# Nanobody design review: an ABM domain-containing protein

The target was an ABM domain-containing protein from Bacillales.

Target sequence: MMKLQVALFNWLQIHIVSEQRPDDGAAKETVQFFETILKEDHQLTSFEACLDGSDERYVITYWRDEEMSTEVFDREDAERLWQDIEANPKYNE

Starting nanobody, numbered sequentially along the chain: EVQLLESGGGLVQAGDSLRLSCAASGRTSSIGIMGWFRQAPGKEREFVAAINLDDDSTYYADSVKGRFTISRDNAKNTVYLQMNSLKPEDTAIYYCAAKNRYIPPDPEDDGLYKYWGQGTQVTVSS

The two are predicted to dock like this:
């Protein structure tokens, strides 16, 4: 079973890709795969991500019913997947 | 969604070879890894082999390394498992499975595979 922090990080990475590539159906499906893990394995009821005030980190806010928690990831780490995809034209096939 | 169809299972004698095929259909552009798992009666499902469709990297369980070879058709979403030097302990239902693109590689973790075939029986008699 994937640990919560790992699932949140994987979700964040692909969430960024899907936002930058709205026509990429594979990215959307992979977002949904991790969202299912978050909801079913970790009982999250909602979650969202935004950049912090410095624009250097992503903050994930997530809820388990009314219980709110946060997790923080470096922007460079969170955007690595998107940068790798942009550098490799194979993903546009 | 993706559908996986296995074929090629059967009854063989120890030392024989057998080739399994798995054809993927539907929204196959979302698949990043295809592989094989197997489950013998009363045992946990175990990883056998996988291939990364983006770079052709292959992965094998230690128990089959050197005897089994995973490959794919150049133009098709079909994956093959060539099973040589079969042993009675290879007897199991063999399942084809597929993992979505962009999921980090962990080919042995069956929890990361979204799509599964119905399974094909391989029986190796002594």

All structures and outcomes described here came from computational predictions, and none was measured.

## 1. N100Y

With N100Y, binding was expected to decrease relative to the starting design, which remained the current lead. Asn100, in the binder's CDR3, had only grazed the target's helical residues Glu29, Thr30 and Phe33. The tyrosine mutant could not be placed reliably on the target, so its contacts were unknown. A large, rigid ring may have been too much for the space beside this helix.

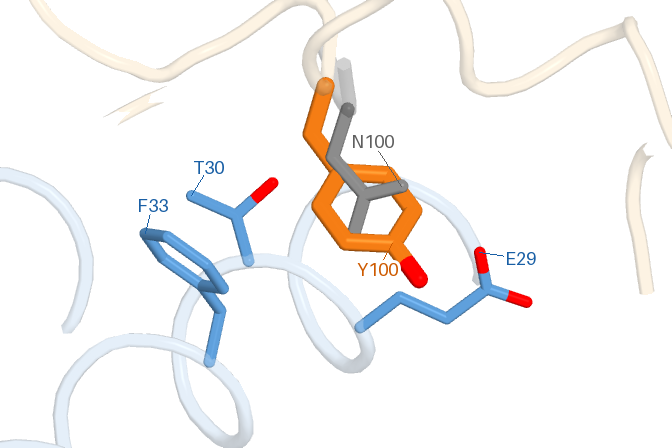
N100Y beside target Glu29, Thr30 and Phe33, with the old side chain in gray, the new one in orange and target residues in blue. Only one of the repeated predictions is pictured each time, with dashes for its possible hydrogen bonds; only those that persist from model to model count as bonds in the text.

## 2. R101G, Y102L and Y115Q

The mutant carrying R101G, Y102L and Y115Q was predicted to bind less strongly and was dropped. In CDR3, Arg101 had packed against target Ala26 and Tyr91 and made a backbone hydrogen bond to Thr30. Binder Tyr102 had nestled among target Ile14, Asp24, Ala26, Ala27, Ile85 and Tyr91, hydrogen bonding to Asp24, while binder Tyr115 merely brushed target Glu29. No dependable pose emerged. Shrinking two well-engaged side chains was a plausible cause, but the three substitutions could not be judged separately.

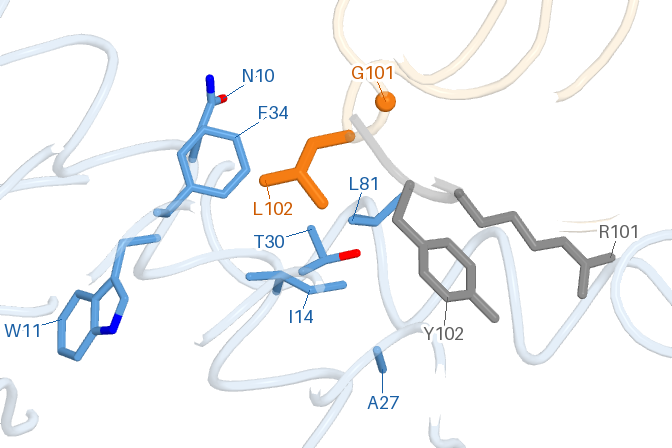
Y102L and R101G, shown with target Asn10, Trp11, Ile14, Ala27, Thr30, Phe34 and Leu81.

## 3. Y102E

Incorporating Y102E reduced the predicted affinity, and the current lead stood. The tyrosine had offered a ring to a largely nonpolar pocket and a hydroxyl to target Asp24. The mutant had no trustworthy bound structure, but glutamate would presumably lose the ring's packing and bring a negative charge close to that aspartate.

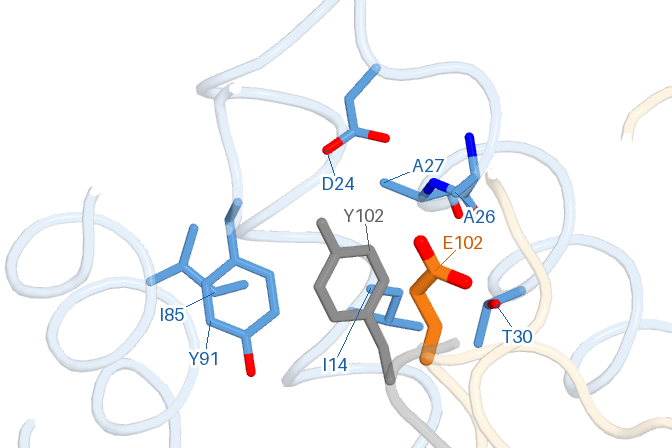
Y102E laid onto the earlier design's pose, with target Ile14, Asp24, Ala26, Ala27, Thr30, Ile85 and Tyr91.

## 4. I103V and G111D

Once I103V and G111D were introduced, binding was expected to increase, and this mutant became the current lead. In CDR3, Ile103 had lain against target Thr30, Phe33 and Phe34, whereas the smaller valine kept only Phe34. Binder Gly111 had scarcely reached target Phe33, but Asp111 rested against target Met1 and hydrogen bonded to its backbone. Binder Pro104 and Leu112 also gained packing against target Phe34.

The new hydrogen bond, a closer fit of the loop around Phe34, or both could have accounted for the gain. Neither substitution was tested alone.

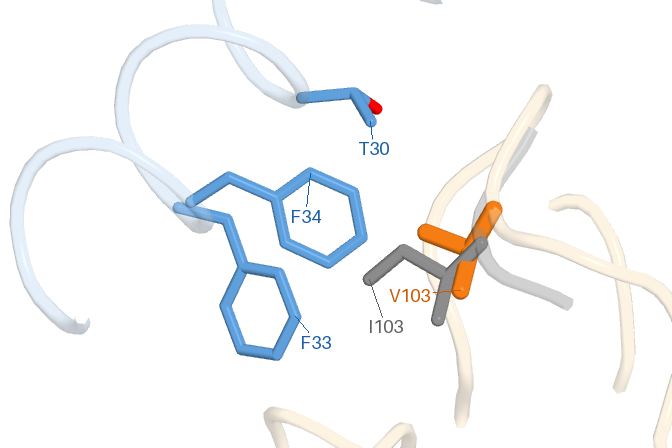
I103V, shown with target Thr30, Phe33 and Phe34.

## 5. L112V

The L112V mutant was predicted to bind less strongly than the current lead and was set aside. Leu112 in CDR3 had leaned on target Phe34, and with valine there the binder found no convincing placement. Valine is also hydrophobic, but it is shorter and branches closer to the backbone, so it may have failed to reach the aromatic ring.

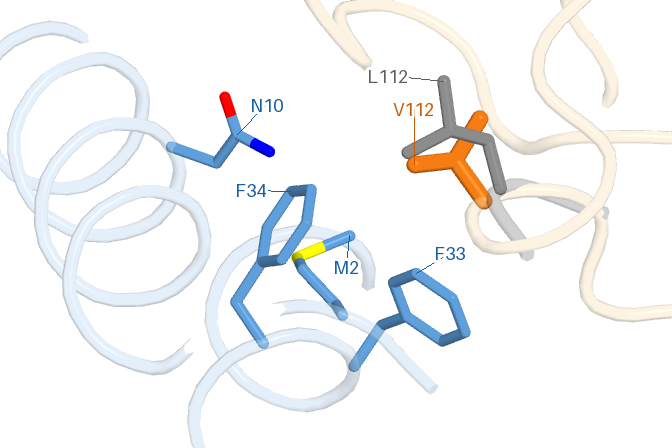
L112V, shown with target Met2, Asn10, Phe33 and Phe34.

## 6. R101I

Incorporating R101I lowered the modelled affinity, so arginine stayed. Binder Arg101 had contacted target Ala26 and Tyr91 and made a backbone hydrogen bond to Thr30. The mutant's pose was too uncertain to show what survived. Isoleucine branches at its first side-chain carbon, which might have crowded this stretch of CDR3 where the slender stem of arginine had fitted.

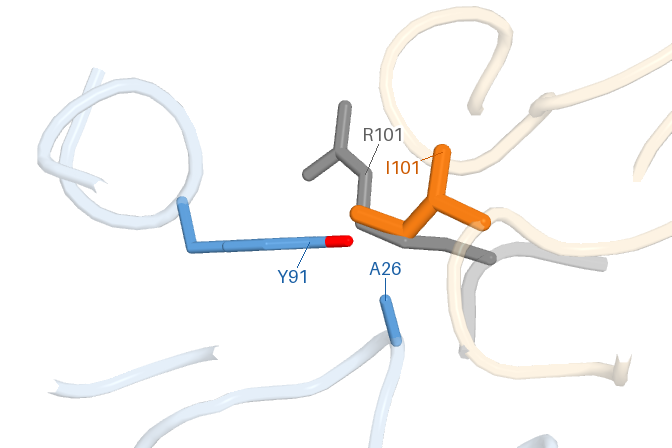
R101I, shown with target Ala26 and Tyr91.

## 7. D54M, R101K and D111E

With D54M, R101K and D111E together, binding was expected to stay about level with the current lead, and none was carried forward. In CDR2, Asp54 had packed against target Lys90, and methionine extended this to Tyr91. Binder Lys101 kept the packing with target Tyr91 and hydrogen bonded to its backbone, but gave up arginine's contacts with Ala26 and Thr30. Binder Glu111 extended aspartate's packing and backbone bonding from target Met1 to Met2 as well.

Elsewhere, binder Glu1 gained a backbone hydrogen bond to target Glu29, and binder Asn100 packed against target Ala26 and bonded to its backbone. Binder Ser30 lost its hydrogen bond to target Glu29, and binder Pro104 came away from target Asn10 and Phe34. The gains and losses appeared to cancel.

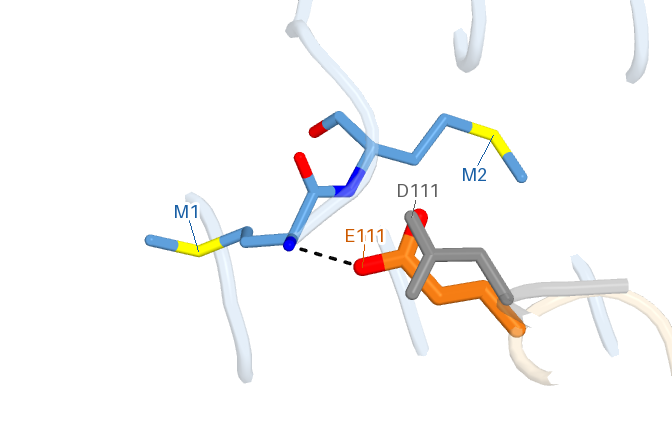
D111E, shown with target Met1 and Met2.

## 8. D111I

The D111I mutant was computed to bind less strongly and was not kept. Isoleucine still lay against target Met1, but its hydrocarbon side chain could not reproduce aspartate's hydrogen bond to that residue's backbone. Binder Leu112 also lost its packing with target Phe34. This suggested that the polar link to the target's N-terminus mattered, perhaps partly by holding the neighbouring leucine in place.

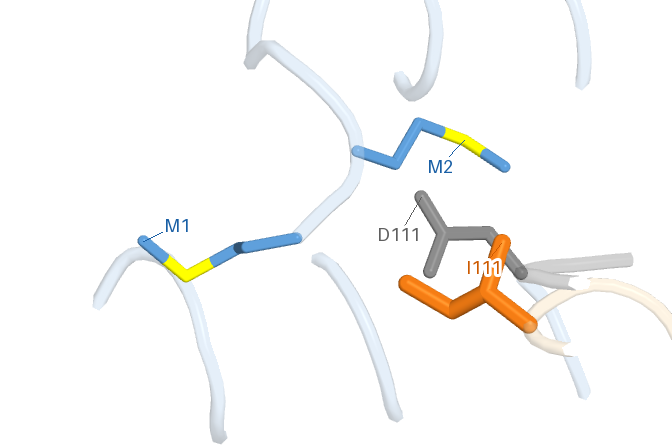
D111I, shown with target Met1 and Met2.

## 9. N100L

Incorporating N100L boosted the predicted affinity, making this mutant the current lead. Asn100 had only skimmed target Glu29 and Thr30, whereas leucine packed against both and against Phe33. The gain came even though binder Arg101 lost its packing with target Tyr91. Taken with N100Y, it suggested that this face of the helix suited a medium-sized nonpolar side chain better than a small amide or a bulky ring.

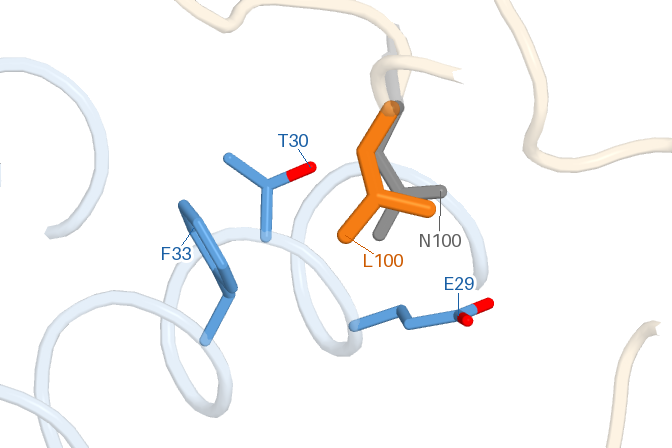
N100L, shown with target Glu29, Thr30 and Phe33.

## 10. D111S

Once D111S was introduced, binding was expected to decrease relative to the current lead, so aspartate was retained. Binder Asp111 had packed against target Met1 and hydrogen bonded to the backbones of Met1 and Met2. Serine made only glancing contact with target Met2 and Phe33. Polarity alone seemed insufficient, and the position probably needed the reach or charge of a carboxylate.

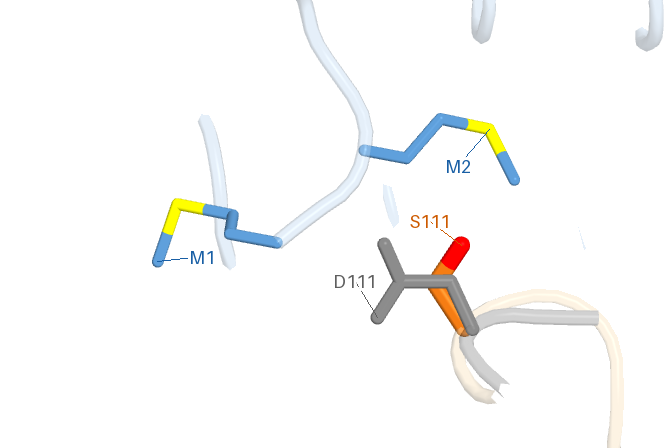
D111S, shown with target Met1 and Met2.

## 11. I33A

The I33A mutant was predicted to bind more strongly and became the current lead. Neither isoleucine nor alanine at this CDR1 position made sustained contact with the target. Binder Asp111 gained packing with target Met2, while binder Ser30 and Leu100 lost packing with target Ala26 and Glu29, respectively. These shifts did not explain the improvement, although an indirect effect on how the loops settled was possible.

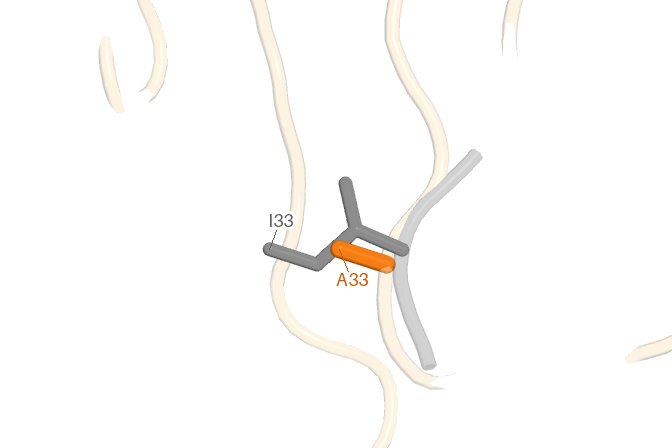
I33A, with no target residue close enough to be drawn.

## 12. D54E

Incorporating D54E left the predicted affinity about the same, and the current lead was unchanged. Aspartate and glutamate at this CDR2 position both made a backbone hydrogen bond to target Lys90. A main-chain interaction need not depend on side-chain length, which may explain why the extra methylene made little difference.

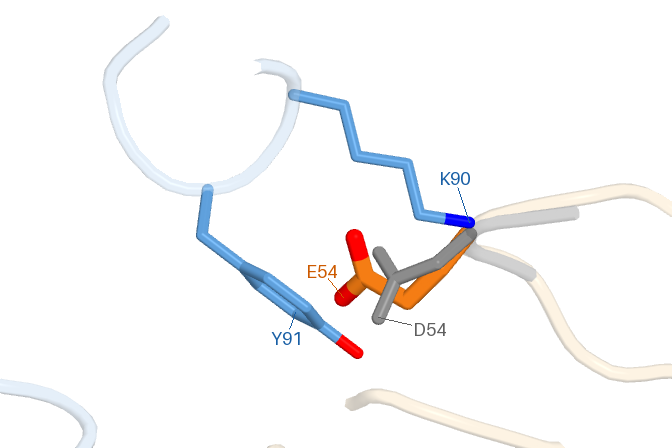
D54E, shown with target Lys90 and Tyr91.

## 13. Y102A

With Y102A, binding was expected to fall far below that of the current lead, and the mutant was discarded. Alanine removed both the ring that had sat among target Ile14, Ala26, Ala27, Ile85 and Tyr91 and the hydroxyl that had bonded to Asp24. No reliable complex was obtained. Because this single substitution added neither bulk nor charge, the large loss pointed to the tyrosine itself as an anchor.

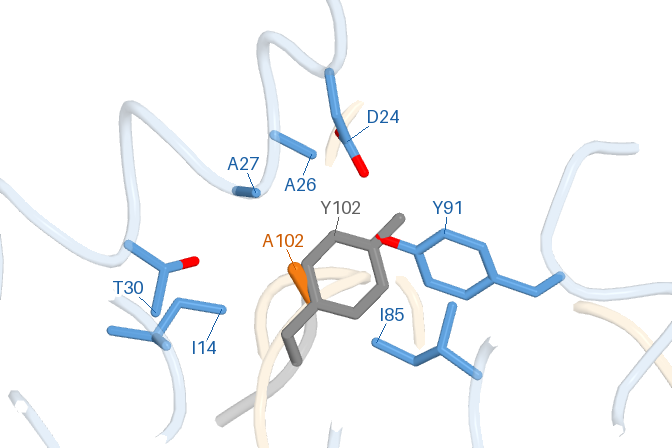
Y102A, shown with target Ile14, Asp24, Ala26, Ala27, Thr30, Ile85 and Tyr91.

## 14. D55K

The D55K mutant was predicted to bind about as strongly as the current lead and was not adopted. Asp55 in CDR2 had lightly touched target Lys90, and lysine made similarly faint contact with target Asn88 and Tyr91. Tolerance of a charge reversal suggested that this position at the edge of the interface contributed little.

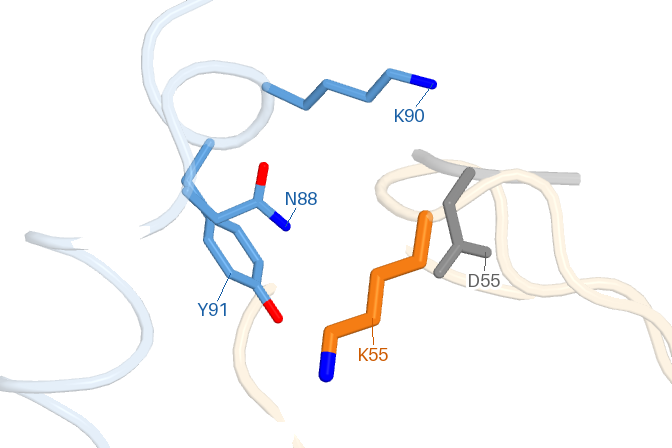
D55K, shown with target Asn88, Lys90 and Tyr91.

## 15. D54E, R101L and L112Y

Incorporating D54E, R101L and L112Y raised the predicted affinity, and all three passed into the current lead. Binder Glu54 kept the backbone hydrogen bond to target Lys90 and added packing against it. Binder Leu101 preserved arginine's contacts with target Ala26 and Thr30 and regained packing with Tyr91. Where binder Leu112 had rested only on target Phe34, tyrosine also reached Met2 and Asn10 and hydrogen bonded to the latter.

Tyrosine's longer reach offered one explanation, consistent with the loss seen for valine at 112. Leucine at 101, branching farther from the backbone than isoleucine, may also have fitted well. D54E had been neutral alone, but the share of each substitution in this combination remained unresolved.

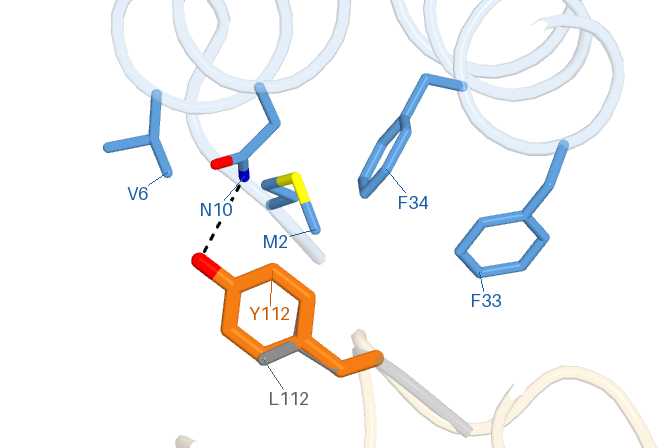
L112Y, shown with target Met2, Val6, Asn10, Phe33 and Phe34.

## 16. L100N and Y102L

Once L100N and Y102L were introduced, binding was expected to decrease sharply, and the current lead was kept. Binder Leu100 had covered target Glu29, Thr30 and Phe33, while binder Tyr102 had filled its pocket and bonded to target Asp24. The mutant could not be positioned with confidence. Asparagine probably surrendered the earlier gain at 100, and leucine at 102 offered neither a ring nor a hydroxyl, though the two effects were not separated.

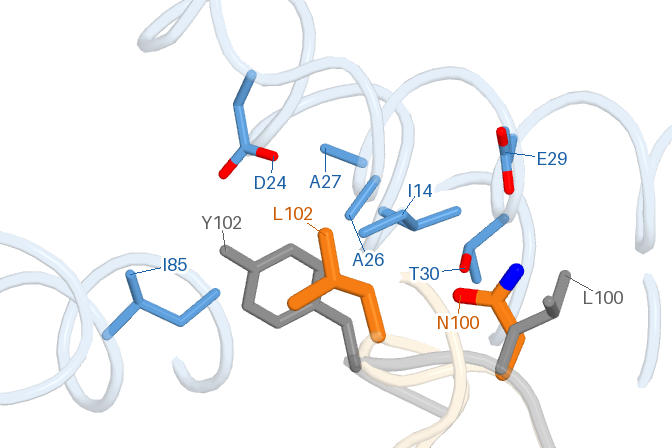
Y102L and L100N laid onto the earlier design's pose, with target Ile14, Asp24, Ala26, Ala27, Glu29, Thr30 and Ile85.

## The final design and what the predictions favored

The best design overall was mutant 15, which carried I33A, D54E, N100L, R101L, I103V, G111D and L112Y. It was predicted to bind far better than the starting nanobody, and its interface was modelled with confidence.

Final sequence: EVQLLESGGGLVQAGDSLRLSCAASGRTSSIGAMGWFRQAPGKEREFVAAINLEDDSTYYADSVKGRFTISRDNAKNTVYLQMNSLKPEDTAIYYCAAKLLYVPPDPEDDDYYKYWGQGTQVTVSS

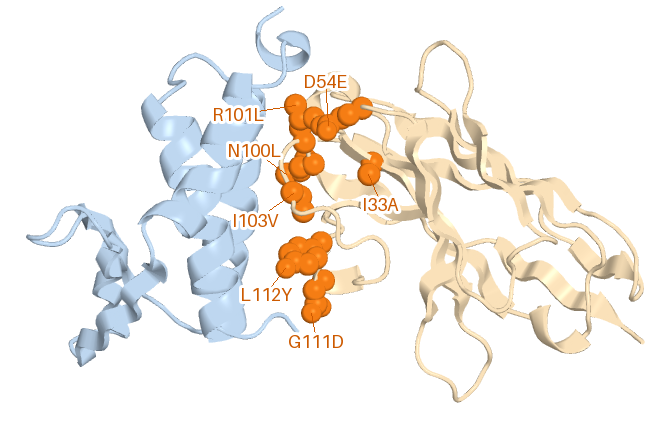
The whole final complex, with the target in pale blue, the binder in pale orange and side chains that differ from the start as orange spheres.

The predictions favored an interface carried by CDR3 and anchored by Tyr102, with its ring in the target's largely nonpolar pocket and its hydroxyl at Asp24. They also favored leucine at binder position 100, against target Glu29, Thr30 and Phe33, and a carboxylate at 111 that reached the backbone of target Met1 and Met2. Alanine at binder position 33 helped without steady contact.

Three more CDR3 choices were supported only in combinations: Leu101 against target Ala26 and Tyr91, Val103 against target Phe34, and Tyr112 spanning target Met2, Asn10 and Phe34. Binder positions 54 and 55 tolerated the substitutions tried. Binder Arg27 and Ser30 held target Glu29 through a salt bridge and a hydrogen bond, and binder Lys114 lay against target Phe33, but these were never varied.

On the binder, the predictions argued against tyrosine at 100, isoleucine at 101, isoleucine or serine at 111, valine at 112 and, above all, replacing Tyr102.